# Interface edits in a minibinder against a hydrogenase maturation protease

The target is a hydrogenase maturation protease from Thermodesulfobacteriota, or possibly one domain of it. The binding site combines helices, a strand and several loops, with acidic side chains set among hydrophobic ones.

Target sequence: MIEELFTKPILIFGCGNVLLGDDGFGPAVVEYLLEHFTLPDDVYAVDVGTGIRDLLIDYVLMPDKPKRIFIVDSICRPMRKPGELLEVDLSELGVQKQHDFAVHQFPSTNLLEELRSEGGVEVRVLAVQVKALPEEVRPGISDEVAAAVPRACEWLLEQVGVDS

Starting minibinder, 86 residues: SDKAYRRYLLSRIILIIRRARAAASYSGDEELAERLRKAIERLIDLLEENGAEGIDPEEAEEIIDEIQELIDELHEKRREELRRER

The two are predicted to dock like this:
């Protein structure tokens, strides 16, 4: 039996390490989403932790691929407010934009392009600006990033057609 | 805290099982697929015997790492196959 992770056409991935402060944002969004909402039947949301790169390699190599992937992650860019949400524009993606992601766990530009152009998969990335990332285990997202969690859920629900 | 760590560990267990089942199902290497299935069974047994709260983290991490190494081997073989197809 094939898991829903590999059979649903629309996937929402919460990415990040819940042990490292604001890097727990993606997982927190998925947790909140599943706790407070009912997703459409064609949508599957899952906390992928720090495993997003390896998971995308799985999809690249599979014969059947999803139609749409939403990646929810954190970024650390200068001059941005903690808790700010932004959609990363992958059409202009280069090595420099990849380095903006907080923990360098983000899939490579080549992997994302392989999935998009060769696989025909729509990939969208929603990211939150972190307040700080600890160097050691310190679980818990900041108040600013926590406030973004419901807003990220609302954005995701709009994209997957909850109100259509 | 201990609660956050257990959530982290459980999400990794669930994800690696799902990935490994998929890899085993599309693998052309039956020996490797069987090794994956056996490792999956060990991880599921660990979860069922101990529950999410009772799992020994070091034991679970070892099995997760073993599964990931098998998946990496499948990925390498699959990429070579795709490069050779015309």
């Amino acid at each position: 039996m094939i898991e829903e992770l590999f059979t649903k056409p629309i996937l929402i991935f919460g990415c990040g390490n819940v042990l490292l402060g604001d890097d727990g944002f993606g997982p927190a969004v998925v947790e909140y989403l599943l706790e407070h909402f009912t997703l459409p039947d064609d949508v599957y949301a899952v906390d992928v932790g720090t495993g997003i790169r390896d998971l995308l390699i799985d999809y690249v190599l599979m014969p059947d691929k999803p139609k749409r992937i939403f990646i929810v992650d954190s970024i650390c860019r200068p001059m941005r407010k903690p808790g700010e949400l932004l959609e990363v524009d992958l059409s202009e993606l280069g090595v420099q934009k990849q380095h903006d992601f907080a923990v360098h766990q983000f899939p490579s530009t080549n992997l994302l392009e392989e999935l998009r152009s060769e696989g025909g998969v729509e990939v969208r990335v929603l990211a939150v600006q972190v307040k700080a990332l600890p160097e050691e285990v310190r679980p818990g997202i900041s108040d600013e990033v926590a406030a973004a969690v419901p807003r990220a859920c609302e954005w995701l629900l709009e994209q997957v057609g909850v109100d259509s | 805290s201990d609660k956050a760590y257990r959530r982290y560990l459980l999400s990794r267990i669930i994800l690696i099982i799902r990935r490994a089942r998929a890899a085993a199902s599309y693998s052309g290497d039956e020996e490797l697929a069987e090794r994956l299935r056996k490792a999956i069974e060990r991880l599921i047994d660990l979860l069922e015997e101990n529950g999410a709260e009772g799992i020994d983290p070091e034991e679970a991490e070892e099995i997760i790492d073993e599964i990931q190494e098998l998946i990496d081997e499948l990925h390498e073989k699959r990429r070579e196959e795709l490069r050779r197809e015309r």

Binder helix 1 runs from target Pro139 and Leu19, past Val48, to Phe6 and Met62. Binder helix 3 lies against the target helix bearing Ile57, Asp58 and Leu61. All structures and outcomes are predictions, not measurements. Each trial edits the binder in the best design so far, initially the starting design.

## Contacts along helices 1 and 3

In trial 1, the predicted effect of p.Ala22Ile/p.His75Asn on binding, judged against the starting design, is a large reduction. Binder Ala22 rests on target Phe6, while binder His75 contacts target Ile57, Asp58 and Leu61 and hydrogen-bonds to Asp58. The smaller asparagine may not span that patch, but the variant cannot be placed reliably, so its contacts are unknown.

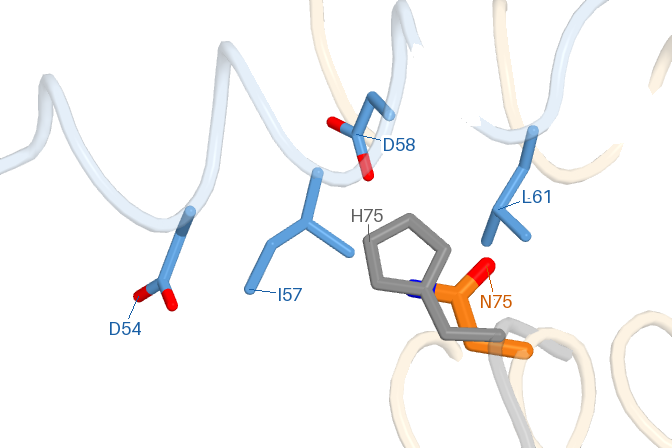
The p.His75Asn edit near target Ile57, Asp58 and Leu61, with the old side chain gray, the new one orange and target residues blue. These views use one predicted model apiece and draw its polar contacts as dashes; the text goes by what most predictions agree on, which may be fewer bonds.

Under p.Tyr5Asn/p.Leu82Trp, in trial 2, modelled binding is far worse. Binder Tyr5 originally covers target Leu19, and binder Leu82 only grazes target Leu61. No dependable placement emerges. Either the lost aromatic cover or the bulk of tryptophan could be responsible.

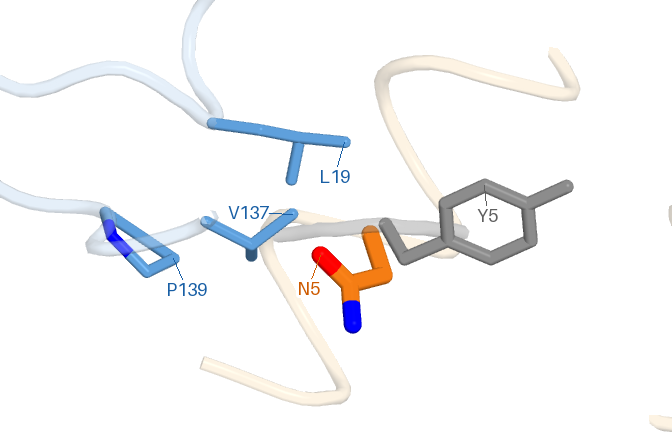
The p.Tyr5Asn edit near target Leu19, Val137 and Pro139.

For the p.Arg18Lys/p.Arg19Asn variant of trial 3, binding is expected to deteriorate. Binder Arg18 touches target Leu5, forms a salt bridge with target Glu3 and hydrogen-bonds to target Tyr44; lysine only lies against target Ile2 and Leu5. Binder Arg19 contacts target Asp54 and Leu55 and pairs with Asp58; asparagine keeps only Leu55.

Elsewhere, binder Leu15 reaches target Gly51, and binder Tyr26 gains packing and a hydrogen bond with target Asp58. Binder His75 loses its packing against that aspartate, and binder Arg78 its hydrogen bond to the target Leu61 backbone. The gains apparently do not replace the polar links made by the long arginines.

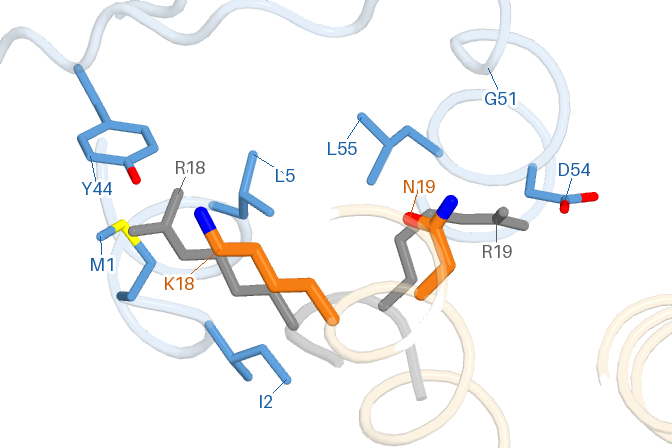
The p.Arg18Lys/p.Arg19Asn edits near target Ile2, Leu5, Tyr44, Asp54 and Leu55.

In trial 4, the computed effect of p.Ala4Arg/p.Ser11Glu/p.Arg21Ala on binding is negative. Beforehand, binder Ala4 sits on target Pro139, binder Ser11 brushes target Asp47, and binder Arg21 pairs with target Glu3. The variant's position is uncertain, but alanine cannot keep the salt bridge, and glutamate may repel the aspartate.

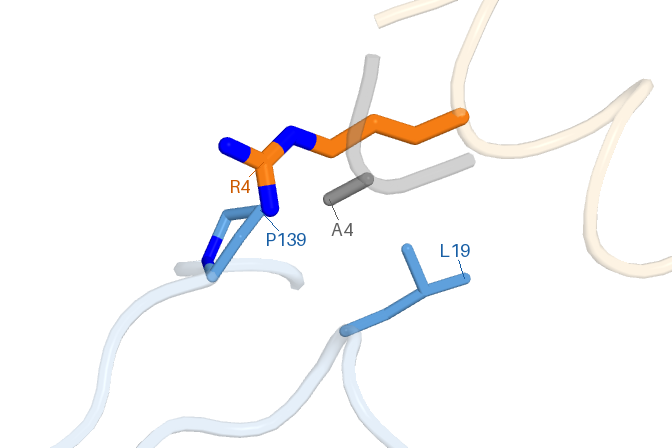
The p.Ala4Arg edit near target Leu19 and Pro139.

## The Val48 patch and the neighbouring target helix

In trial 5, p.Leu15Gln/p.Tyr26Arg/p.Gln68Arg brings a large reduction in predicted binding relative to the starting design. Binder Leu15 and Tyr26 lie against target Val48 and Met62, respectively, while binder Gln68 scarcely meets target Asp54. Polar or charged replacements plausibly suit the hydrophobic partners poorly, although no reliable complex is available to confirm this.

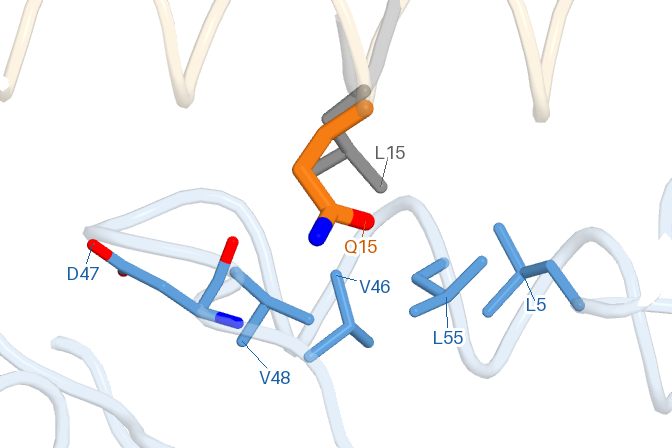
The p.Leu15Gln edit, overlaid on the earlier design's pose, near target Leu5, Val48 and Leu55.

Under p.Leu15Ala/p.Arg19Lys, in trial 6, computed binding is much worse, and the binder's placement is unresolved. Alanine removes most of the side chain that meets target Val48. Lysine keeps the charge facing target Asp58 but lacks arginine's broad hydrogen-bonding group. Either loss could matter.

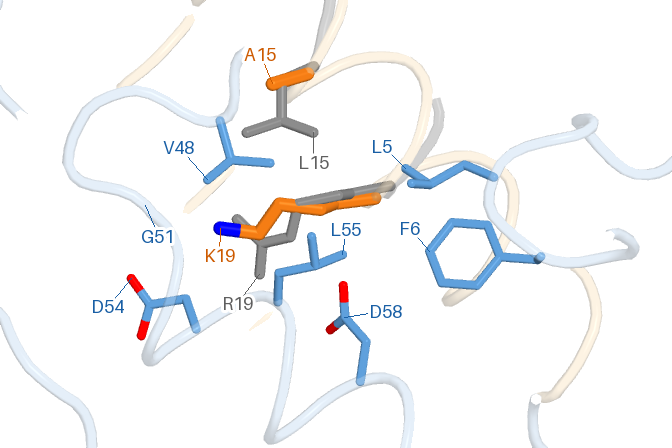
The p.Leu15Ala/p.Arg19Lys edits, overlaid on the earlier pose, near target Val48, Leu55 and Asp58.

For p.Leu15Ala/p.Leu82Val, in trial 7, binding is predicted to deteriorate sharply, again without a trustworthy arrangement. Binder Arg19 is intact, and binder Leu82 has only a marginal contact with target Leu61 to lose. Lost packing against target Val48 is thus the likelier cause, though that edit is not isolated.

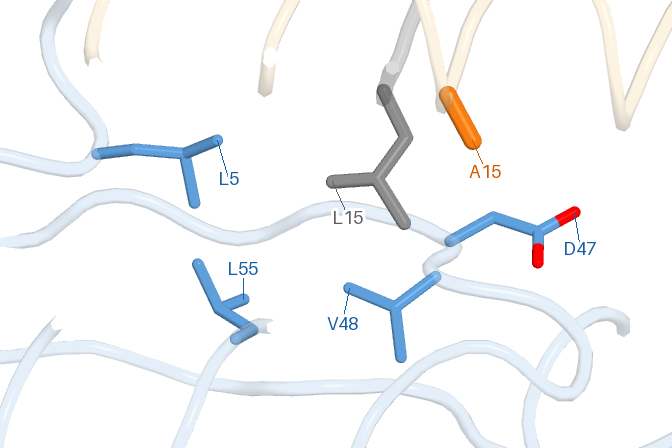
The p.Leu15Ala edit near target Leu5, Val48 and Leu55.

## Around target Leu61 and Phe6

In trial 8, the modelled effect of p.Arg21Asn/p.Gln68Tyr/p.Arg78Leu on binding is strongly negative. Binder Arg78 leans on target Leu61 and hydrogen-bonds to its backbone, a bond that a leucine side chain cannot make. The other edits remove the charge paired with target Glu3 and add bulk near target Asp54. The new contacts cannot be established.

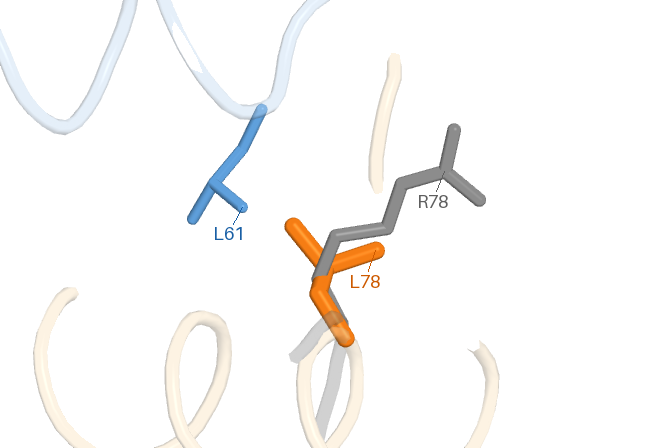
The p.Arg78Leu edit, overlaid on the earlier pose, beside target Leu61.

In trial 9, the predicted effect of p.Ala4Leu/p.Arg19Lys/p.Ala22Trp, judged against the best design so far, is a large reduction in binding. Binder Ala4 and Ala22 fit against target Pro139 and Phe6, where larger groups might crowd the helix away. Lysine might also pair less well with target Asp58. The geometry is too uncertain to decide.

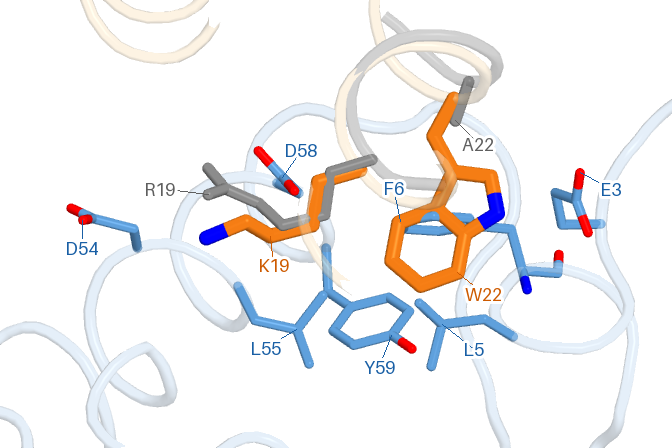
The p.Arg19Lys/p.Ala22Trp edits, overlaid on the earlier pose, near target Phe6, Leu55 and Asp58.

Under p.Arg19His/p.Tyr26Leu/p.Arg78Ile, in trial 10, expected binding is far worse, with no settled binding mode. Histidine, shorter and mostly neutral, is unlikely to preserve the salt bridge to target Asp58. The ring against target Met62 and the side-chain donor to the target Leu61 backbone are also removed.

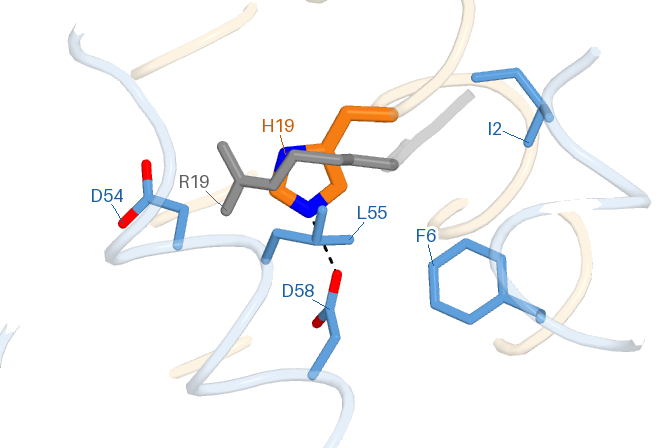
The p.Arg19His edit near target Phe6, Asp54, Leu55 and Asp58.

For the p.Tyr5Ile/p.Ala22Asp/p.His75Asn variant of trial 11, modelled binding deteriorates greatly. The edits remove the rings lying on target Leu19 and Leu61 and introduce a charge at the position facing target Phe6. Burying that charge could be costly, but the variant's orientation is undetermined.

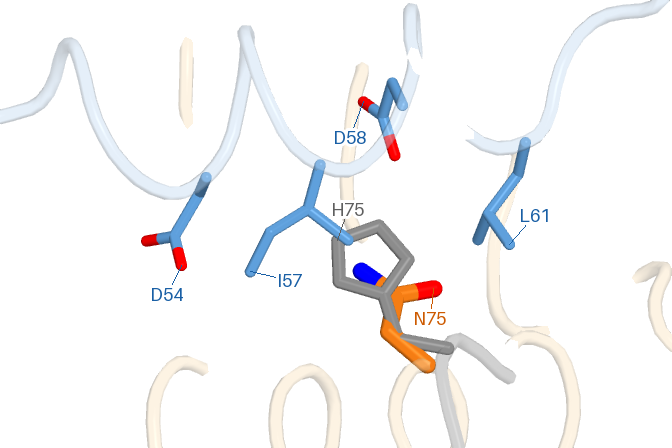
The p.His75Asn edit near target Asp54, Ile57, Asp58 and Leu61.

## From target Glu31 across to helix 3 of the binder

In trial 12, the computed effect of p.Arg7Met/p.Leu15Phe/p.His75Asn on binding is strongly negative, and no credible complex results. Methionine cannot keep binder Arg7's salt bridge to target Glu31, and phenylalanine may fit poorly at target Val48. Asparagine again replaces the histidine bonded to target Asp58, but never alone, so its share is unknown.

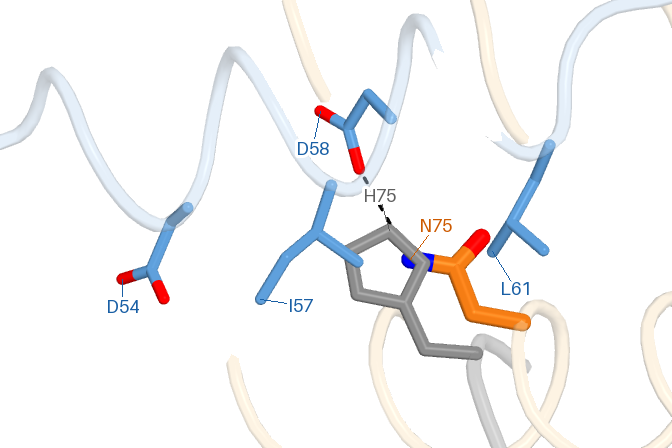
The p.His75Asn edit beside target Ile57, Asp58 and Leu61.

In trial 13, p.Gln68Tyr/p.Arg78Met gives a large reduction in predicted binding against the starting design, which remains the best design so far. The variant's contacts are unclear. As in trial 8, a tyrosine arrives near target Asp54 and the donor to the target Leu61 backbone disappears, so the two explanations cannot be separated.

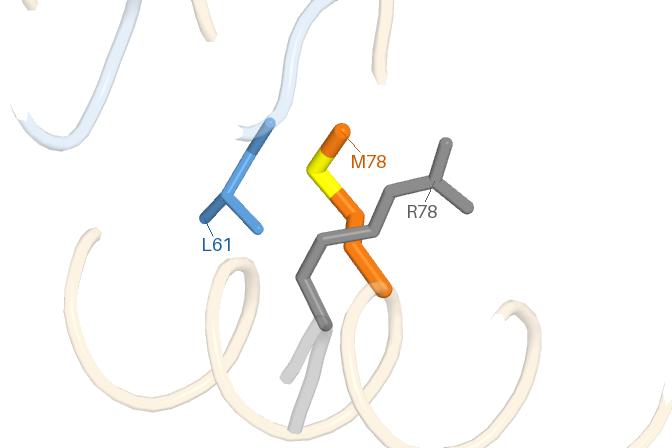
The p.Arg78Met edit beside target Leu61.

Under p.Arg7Lys/p.Ala22Asn, in trial 14, predicted binding is far better, and both edits are carried forward. Binder Lys7 keeps the salt bridge to target Glu31, and binder Asn22 rests on target Phe6 as alanine does. These unchanged contacts do not explain the gain, and neither edit can be credited alone.

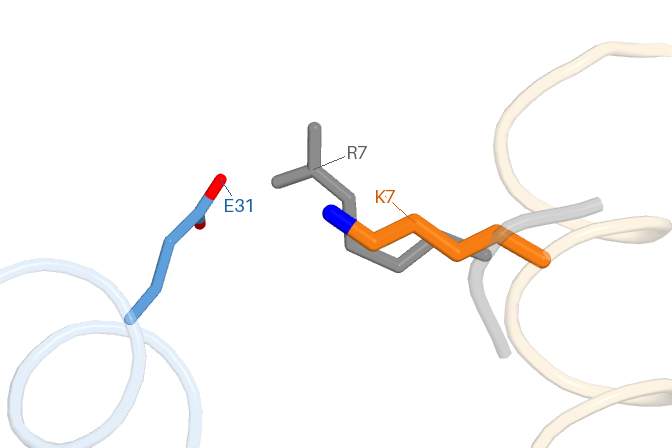
The p.Arg7Lys edit beside target Glu31.

## The target strand and the middle of binder helix 1

For the p.Ser11Asn/p.Ile14Leu/p.Lys77Ile variant of trial 15, binding is expected to improve over the trial 14 design, and all three edits are retained. In that design, binder Ser11 makes no consistent target contact, whereas asparagine lies against target Asp47 and hydrogen-bonds to its backbone. Binder positions 14 and 77 lack lasting target contacts before and after. The longer, neutral amide plausibly explains the gain, although the other edits could act within the binder.

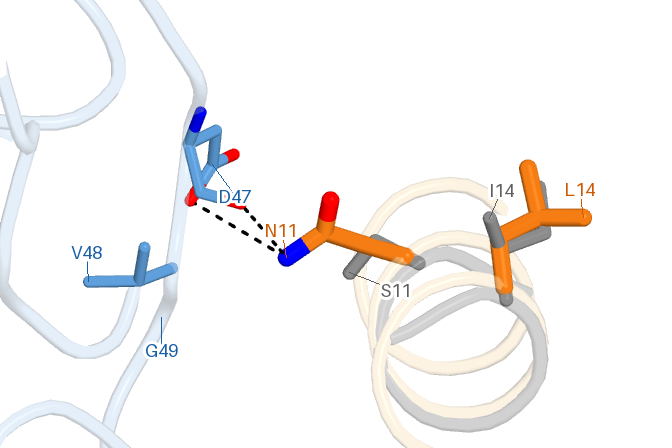
The p.Ser11Asn/p.Ile14Leu edits with target Asp47, Val48 and Gly49.

In trial 16, the modelled effect of p.Leu15Gly/p.Arg19Asn/p.Tyr26Leu on binding is strongly negative relative to the trial 15 design. There, binder Arg19 contacts target Phe6, Asp54 and Leu55, hydrogen-bonds to the Asp54 backbone and pairs with Asp58. Binder Tyr26 spans target Leu61, Met62 and Pro63, and binder Leu15 covers target Val48. The variant cannot be positioned with confidence, but its smaller residues probably give up much of this surface, and glycine may weaken the helix.

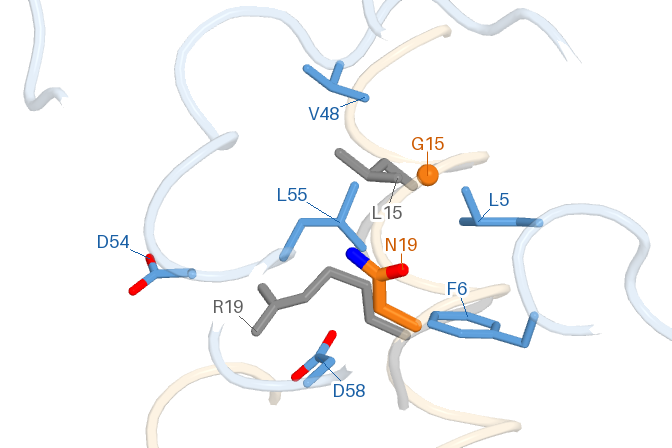
The p.Leu15Gly/p.Arg19Asn edits, overlaid on the earlier pose, near target Phe6, Val48, Asp54 and Asp58.

## The whole interface

The best design overall comes from trial 15 and carries p.Arg7Lys/p.Ser11Asn/p.Ile14Leu/p.Ala22Asn/p.Lys77Ile. Its predicted binding is far better than the starting design's, and its interface is modelled with confidence.

Final sequence: SDKAYRKYLLNRILLIIRRARNAASYSGDEELAERLRKAIERLIDLLEENGAEGIDPEEAEEIIDEIQELIDELHEIRREELRRER

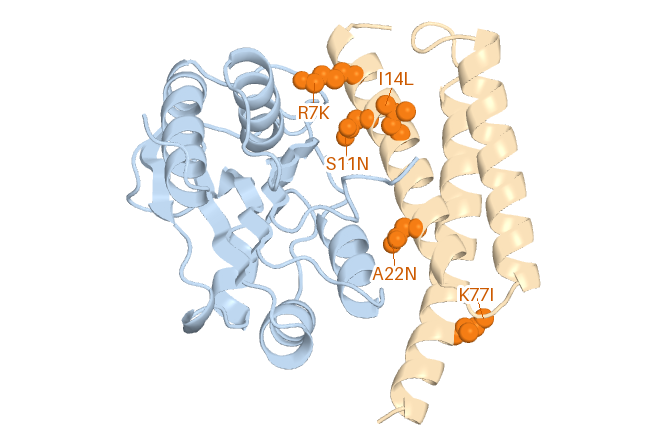
The final complex, with the target pale blue, the binder pale orange and side chains that differ from the start as orange spheres.

The predictions favor a binder that covers this target's hydrophobic patches while reaching its acids and backbone with polar groups. On helix 1, the cover comes from Ala4 at target Pro139, Tyr8 at target Val18 and Leu19, Leu15 at target Val48, and Tyr26 around target Met62. The polar links come from Lys7 at target Glu31, Asn11 at the target Asp47 backbone, and arginines 18 and 19 at target Tyr44 and Asp58, respectively. A compact, neutral binder Asn22 is accommodated at target Phe6. On helix 3, His75 and Arg78 combine packing around target Leu61 with hydrogen bonds, and Arg79 pairs with target Glu114.

Because every trial combines edits, the cautions are inferences. The predictions disfavor variants that make binder position 15 small, polar or aromatic, replace Arg19 even with lysine, or put bulky or acidic groups at position 22. They likewise disfavor those that remove the binder's rings at positions 5, 26 and 75, or exchange Arg78 for a hydrophobic side chain unable to donate a hydrogen bond.